User: The target is ClpS, the bacterial adapter protein of the ATP-dependent Clp protease.

Its sequence is: MAVQGELRENTKERIKEPKRFKVIMHNDDFTPMDFVVKVLKETFHKEEQEAVRLMYAVHQKGMAVVGVYSYDIASTKVKKVTAKARSLGYPFRLEIQE

The starting design, an 88-residue minibinder, is: SSEEELELLLSEFEFAVRLLLAMYRAFMKVFPKPPPGGNKRFKKLVEKVYAEVKKKGLSIKKGLKIFKKALKKAKKEYEKMEKEAAEQ

Modelled complex:
């Protein structure tokens, strides 16, 4: 009884779904559109039409959600893309938001 | 009906996105590495052409034709500005 109660309590914690995090792309006037579209296609797995739509939406609205992931996946994607952008001299900014 | 309204909205959305993709592809053929401010030039051209397409009920083909004409002008203006900068 007590052992089953403890296991059920631990199972509830283990079954609890992980938090989901939004990756937010922010507008800037300097990052070339081809870089933005390439990132959306290759890192965020968007088809070209959706990638171009998102790129333009960020211009119109200042920002857009480009994916929803676990924190580890979101963090890895953001770090990789940010490093590439900085190596090319682009101010391209991604944000992780709960 | 609300189903008919939703289908109309989705059709209008698909039209807009297809036109945007066509304009983007045309722009990138002319300006594959646009100078600083080139992103603004694309966006202004898109806004102007899309407004005319909506107002006149134009097809994607006609909208793209108008966009390409405007691209030709934009290219000439860019080349003029480069010449003037080089003379300084």
């Amino acid at each position: 009884m007590a052992v089953q109660g403890e296991l059920r309590e631990n199972t509830k914690e283990r079954i609890k779904e992980p938090k989901r995090f939004k990756v937010i792309m922010h507008n800037d006037d300097f990052t070339p559109m081809d870089f933005v579209v390439k990132v959306l296609k290759e890192t965020f797995h968007k088809e070209e039409q959706e990638a171009v739509r998102l790129m333009y939406a960020v211009h119109q609205k200042g920002m857009a959600v480009v994916g929803v992931y676990s924190y580890d996946i979101a963090s890895t994607k953001v770090k990789k893309v940010t490093a590439k952008a900085r190596s090319l001299g682009y101010p391209f900014r991604l944000e992780i938001q709960e | 009906s609300s189903e008919e309204e939703l289908e109309l909205l989705l059709s209008e959305f698909e039209f807009a996105v297809r036109l945007l993709l066509a304009m983007y592809r045309a722009f990138m053929k002319v300006f594959p590495k646009p100078p600083p401010g080139g992103n603004k030039r694309f966006k202004k051209l898109v806004e102007k052409v899309y407004a005319e397409v909506k107002k006149k009920g134009l097809s994607i083909k006609k909208g793209l034709k108008i966009f390409k004409k405007a691209l030709k002008k934009a290219k000439k203006e860019y080349e003029k500005m480069e010449k003037e900068a080089a003379e300084q």

Where do they meet?

Reply: The site on ClpS includes a loop around Asp29 and Thr31, a helix carrying Met33, Asp34 and Val37, and a helical stretch from Glu48 to Gln60. It mixes polar residues with nonpolar surface from Met33, Val52, Met55 and Tyr56. The binder covers it with its first two helices.

All structures and outcomes here are computed, and none has been checked by experiment. Each variant makes swaps in the binder and is compared with the baseline, the best design up to that point.

User: What happens with V17L and K43T?

Reply: Predicted binding is much stronger, and this variant becomes the baseline. Leu17, in the binder's first helix, lies against target Gln49 and Arg53 as valine does. Thr43, in the second, keeps lysine's contacts with target Tyr56 and His59. Binder Leu21 loses touch with target Val52. Leucine's longer reach or the removal of a long, charged lysine could improve the fit, but their effects cannot be separated.

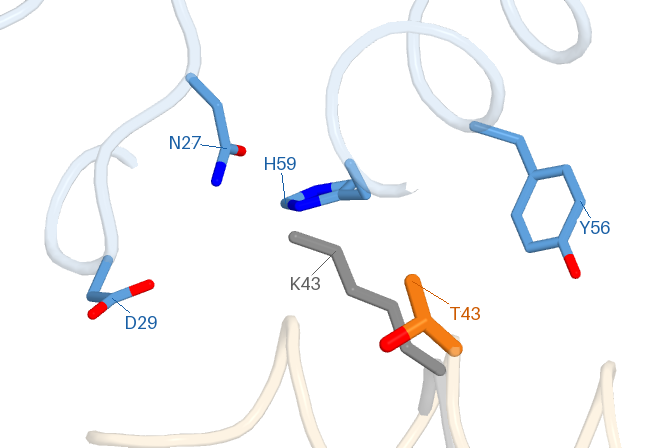
K43T near target Asp29, Tyr56 and His59, with the old side chain gray, the new one orange and target residues blue. Dashes in these pictures mark polar contacts in a single prediction; the text counts only contacts that most of the models share.

User: How about L20F with L21I?

Reply: The pair comes out far behind in the prediction. In the first helix, Phe20 keeps leucine's contacts with target Val52 and Tyr56 and extends to Met55 and His59, while Ile21 trades target Glu48 and Gln49 for Val52. The binder shifts, making some new contacts but losing others, including the salt bridge from its Arg25 to target Glu48. The larger ring may fit only by displacing the helix.

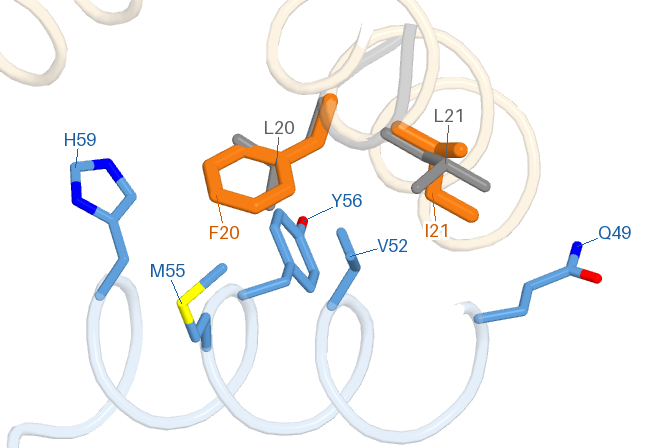
L20F and L21I near target Gln49, Val52, Met55, Tyr56 and His59, with the old binder laid onto the new pose.

User: What does L17N do?

Reply: Predicted affinity rises, and Asn17 is carried forward. Like leucine, it rests against target Gln49 and Arg53, and binder Glu14 now forms a hydrogen bond to that glutamine. A small amide plausibly suits these polar neighbours better than a hydrocarbon does.

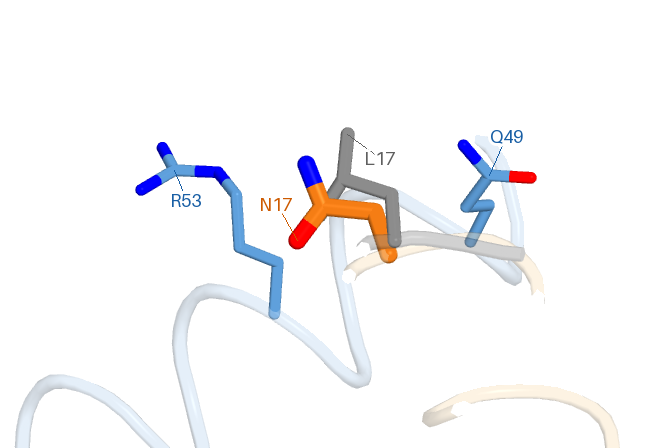
L17N beside target Gln49 and Arg53.

User: And N17Y together with F42W?

Reply: That variant is predicted to bind far more weakly. Tyr17 still meets target Gln49 and Arg53, and Trp42, in the second helix, still meets target Met33. However, binder Phe13 loses target Arg53, and binder Thr43 and Tyr50 lose target Tyr56. One or both larger rings may hold neighbouring side chains off the surface.

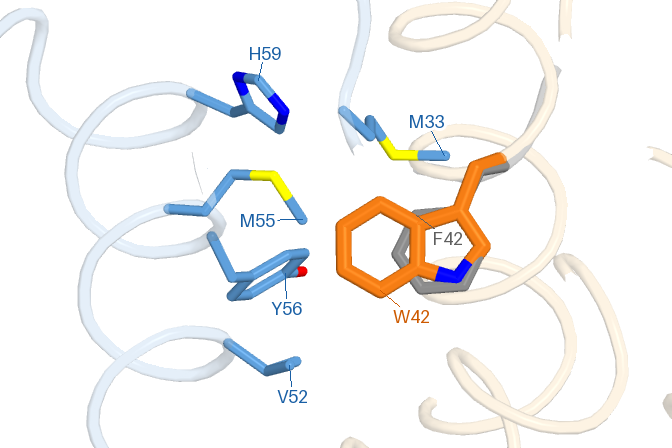
F42W among target Met33, Val52, Met55, Tyr56 and His59.

User: What about L20P and L21K?

Reply: Predicted affinity falls sharply. The baseline's Leu20 touches target Val52 and Tyr56, and its Leu21 touches target Glu48 and Gln49. The variant cannot be placed reliably, so its contacts are unknown. Proline lacks the backbone hydrogen a helix needs and is a likely cause, though the lysine could contribute.

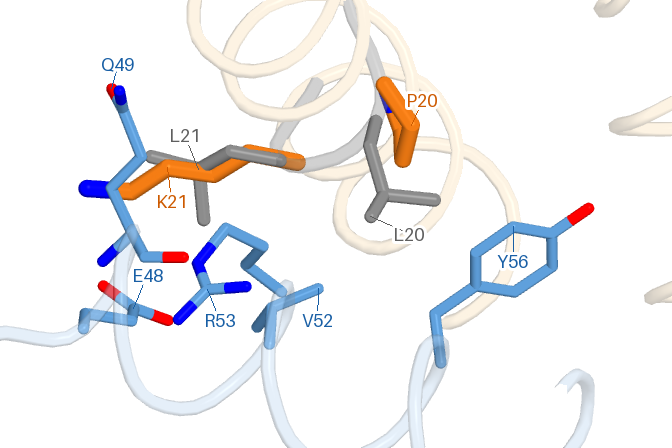
L20P and L21K laid onto the earlier design's pose, near target Glu48, Gln49, Val52 and Tyr56.

User: How does L20V fare?

Reply: It comes out behind in the prediction, so Leu20 stays. Valine keeps contact with target Tyr56 but no longer reaches Val52, which binder Leu21 now touches. Binder Tyr50 also parts from target Tyr56. Valine is probably too short to span this patch, and it is generally less suited to a helix.

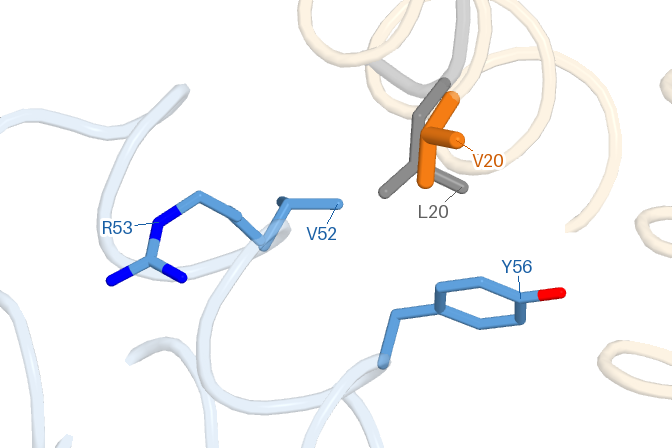
L20V with target Val52, Arg53 and Tyr56.

User: What is the effect of F13E?

Reply: Predicted binding is about the same, and the baseline stands. Phe13, in the first helix, leans on target Arg53, whereas glutamate finds no lasting partner despite its opposite charge. The ring's contact therefore seems to contribute little.

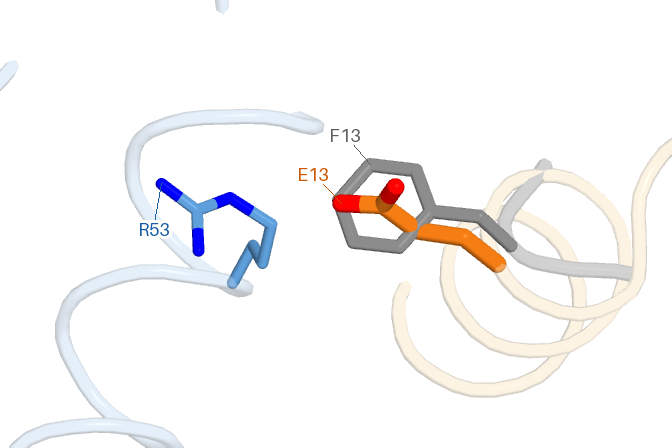
F13E shown with target Arg53.

User: And F27W with T43A?

Reply: This variant is predicted to bind more tightly, and both swaps enter the baseline. Trp27, in the first helix, sits against target Met33 as phenylalanine does. Ala43 still touches target His59, but gives up threonine's hydrogen bond to it and the contact with target Tyr56. The broader ring may cover the methionine better, or alanine may steady the second helix. Neither swap can be credited alone.

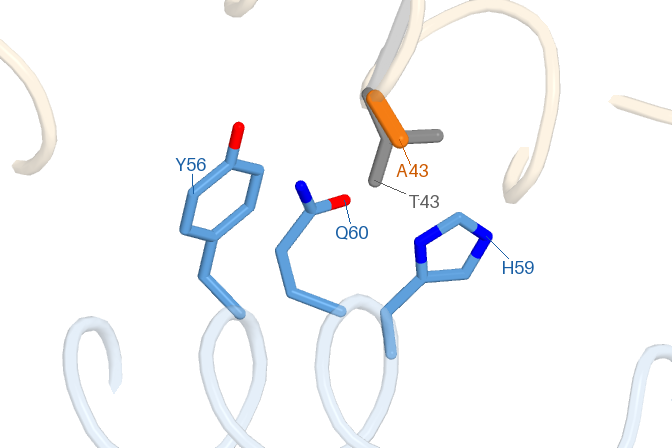
T43A near target Tyr56, His59 and Gln60.

User: What do F13Y and M28V do?

Reply: Predicted affinity holds about level, so neither is kept. Tyr13 retains the ring contact with target Arg53 and adds a hydrogen bond to it. Further along that helix, the shorter Val28 loses methionine's contact with target Asp34, while binder Tyr24 gains one with target Met33. These changes may cancel, or each may matter little.

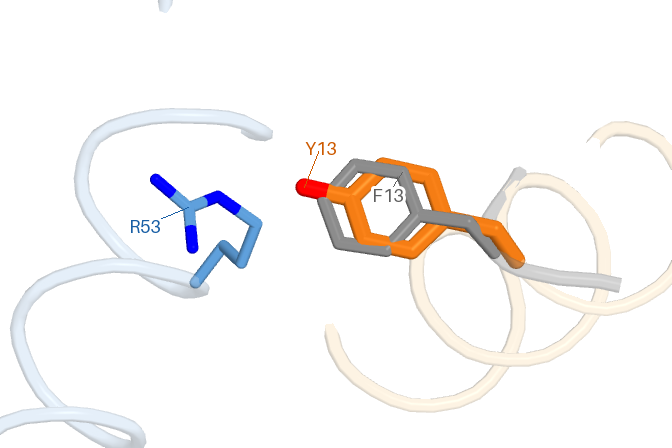
F13Y beside target Arg53.

User: How about V46I and Y50I?

Reply: Predicted binding is weaker. In the baseline, both of these second-helix residues touch target Tyr56. Ile46 maintains that contact, but Ile50 has no regular contact with the target. Losing the packing between the two tyrosines is a reasonable explanation, although extra bulk at binder position 46 may also count.

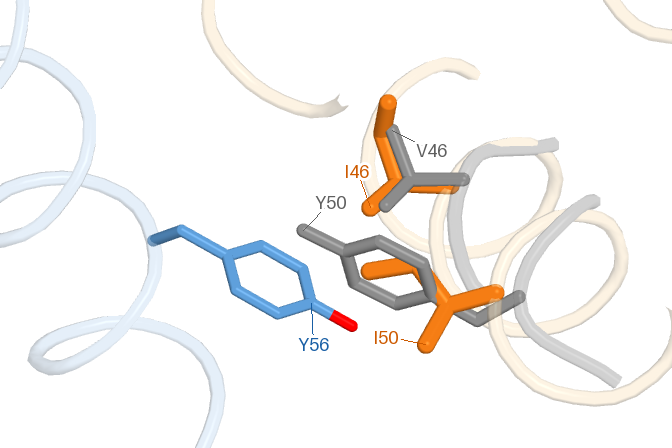
V46I and Y50I with target Tyr56.

User: What happens with E14T and N39Y?

Reply: The variant falls behind in the prediction. Thr14 loses glutamate's hydrogen bond to target Gln49. In the second helix, Asn39 hydrogen-bonds to the backbone of target Thr31; tyrosine instead bonds to the backbone of target Met55 and lies against Met33, Met55 and His59. Binder Met28 also loses target Asp34. The added packing apparently does not make up for what is lost.

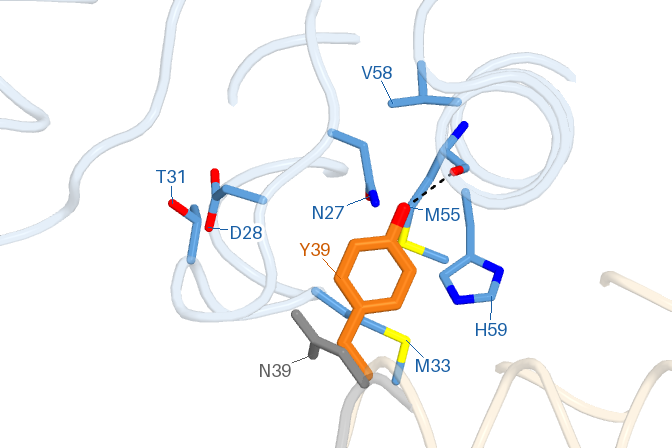
N39Y among target Thr31, Met33, Met55 and His59.

User: And R18H plus F42Q?

Reply: Predicted binding is much weaker. Arg18, in the first helix, only grazes target Gln49, while histidine hydrogen-bonds to it and binder Glu14 no longer does. Gln42 keeps contact with target Met33 and adds a hydrogen bond to Tyr56. Other contacts rearrange, with binder Leu20 leaving target Val52 for Arg53. Putting an amide in place of a ring on this nonpolar patch may be costly, as may competition for target Gln49.

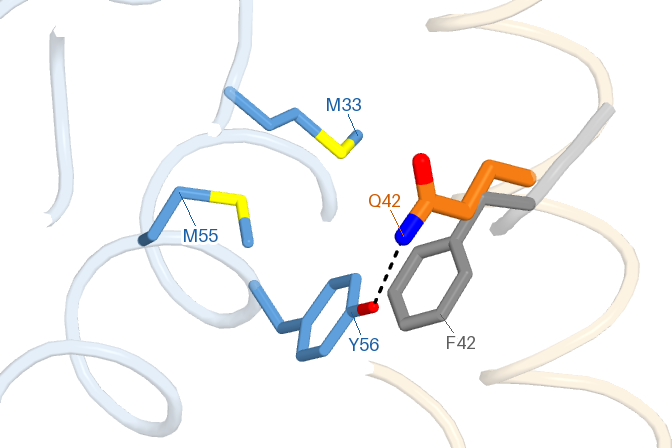
F42Q near target Met33, Met55 and Tyr56.

User: What about Y24V with F42V?

Reply: Predicted affinity falls steeply. In the baseline, Tyr24 reaches from the first helix to target Val37, Val52 and Met55, and binder Phe42 covers target Met33. The variant has no dependable modelled position from which to read contacts. Two small valines probably leave unfilled much of the space that the rings occupy.

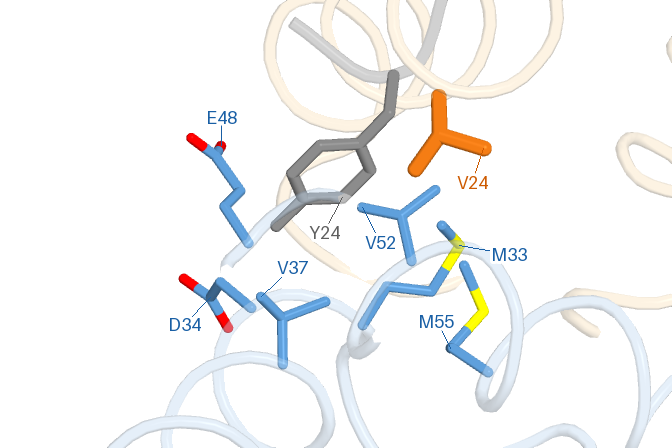
Y24V with target Met33, Val37, Val52 and Met55.

User: How do E12P and K54A fare?

Reply: They come out about even in the prediction and are not carried forward. Neither position, 12 in the binder's first helix or 54 in its second, engages the target consistently before or after. Proline often disrupts helices, and the contacts do not explain why it is tolerated here.

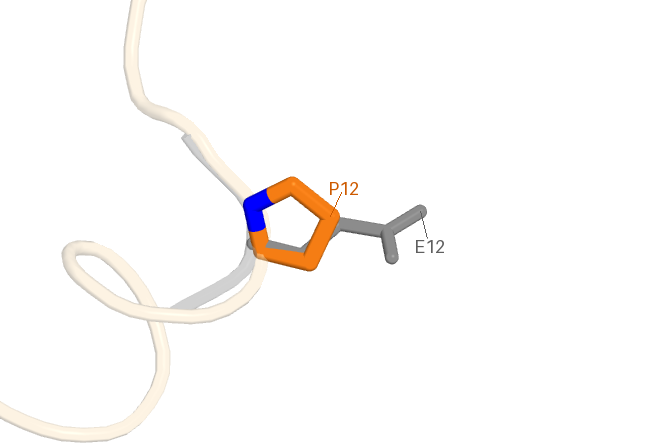
E12P, with no target residue close enough to be drawn.

User: What do E47D and K54E change?

Reply: Predicted binding barely moves, leaving the baseline in place. In the second helix, Asp47 preserves glutamate's hydrogen bond to target Gln60 and adds one to Tyr56, so the shorter acid seems an adequate substitute. Binder position 54 has no stable target partner with either charge.

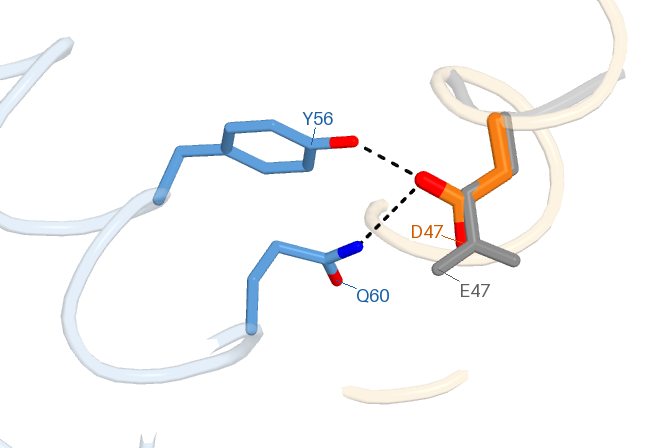
E47D beside target Tyr56 and Gln60.

User: And A43S with E87K?

Reply: Predicted affinity is essentially unchanged, and neither swap is adopted. Ser43 hydrogen-bonds to target His59 where alanine simply touches it, and binder Glu47 settles against target Gln60. Position 87, in the binder's third helix, stays out of the interface. Serine seems small enough to fit, with no evident benefit from its hydrogen bond.

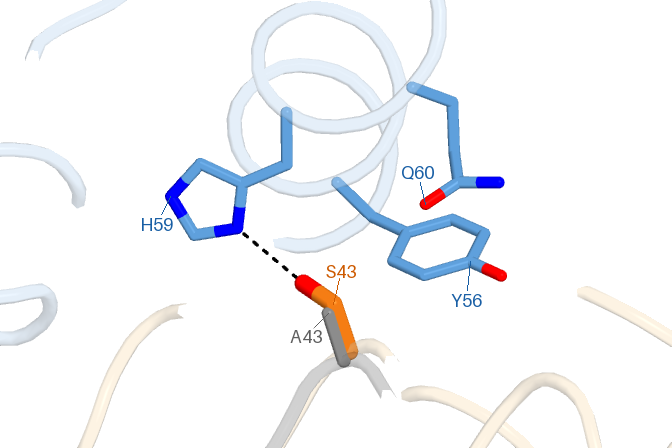
A43S near target Tyr56, His59 and Gln60.

User: What happens with L20F and K40R?

Reply: This variant is predicted to bind much more weakly. The baseline's Leu20 contacts target Val52 and Tyr56, and its Lys40, in the second helix, forms a salt bridge with target Asp29. The variant's placement is too uncertain to describe. Arginine keeps the positive charge, and Phe20 also appears in an earlier variant that falls far behind, so suspicion rests on the ring, though neither variant isolates it.

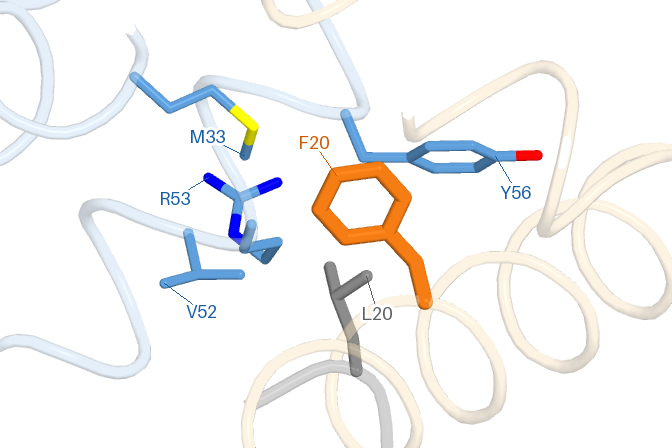
L20F with target Met33, Val52, Arg53 and Tyr56.

User: How about L21A and E47S?

Reply: Predicted affinity falls. Ala21 keeps leucine's contact with target Gln49 but not with Glu48. Ser47 hydrogen-bonds to target Tyr56, replacing glutamate's bond to Gln60. Both side chains are shorter, and lost reach at either position could account for the result.

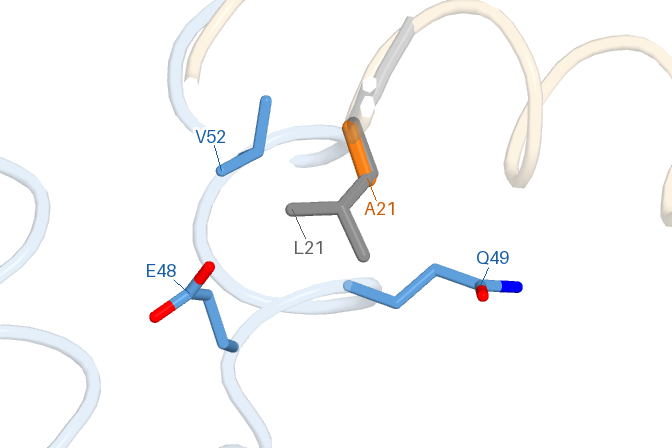
L21A near target Glu48, Gln49 and Val52.

User: Which design is best overall?

Reply: It is the baseline reached with F27W and T43A. Relative to the start it carries V17N, F27W and K43A. Its predicted binding is much stronger than the starting design's, and its interface is modelled with confidence.

Its sequence is: SSEEELELLLSEFEFANRLLLAMYRAWMKVFPKPPPGGNKRFAKLVEKVYAEVKKKGLSIKKGLKIFKKALKKAKKEYEKMEKEAAEQ

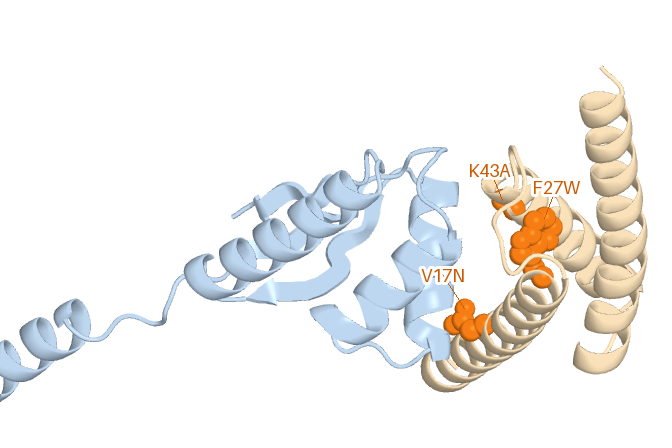
The whole final complex, with the target pale blue, the binder pale orange and the side chains that differ from the start as orange spheres.

User: What does this target want from a binder?

Reply: The predictions favor a closely fitted nonpolar centre. Binder Leu20 spans target Val52 and Tyr56, binder Tyr24 meets target Val37, Val52 and Met55, and the binder's Trp27 and Phe42 rings lie against target Met33. Binder Val46 and Tyr50 also cover target Tyr56, while binder Leu21 reaches target Glu48 and Gln49.

Around that centre, they favor asparagine at binder position 17 and a small residue, alanine or serine, at 43, facing target His59. The best design also keeps polar links from its Glu14, Arg25, Asn39, Lys40 and Glu47 to target Gln49, Glu48, the Thr31 backbone, Asp29 and Gln60, respectively. Binder positions 12, 13, 54 and 87 appear tolerant of the swaps tried.

In the binder, the predictions argue against valine, phenylalanine or proline at 20, against giving up the rings at 24, 42 or 50, and against enlarging 17 and 42 together. Most of this evidence comes from paired swaps, so the preferences for Asn17 over leucine and Leu20 over valine are the most direct. Extra contacts or hydrogen bonds alone do not ensure stronger predicted binding, especially when they displace existing ones.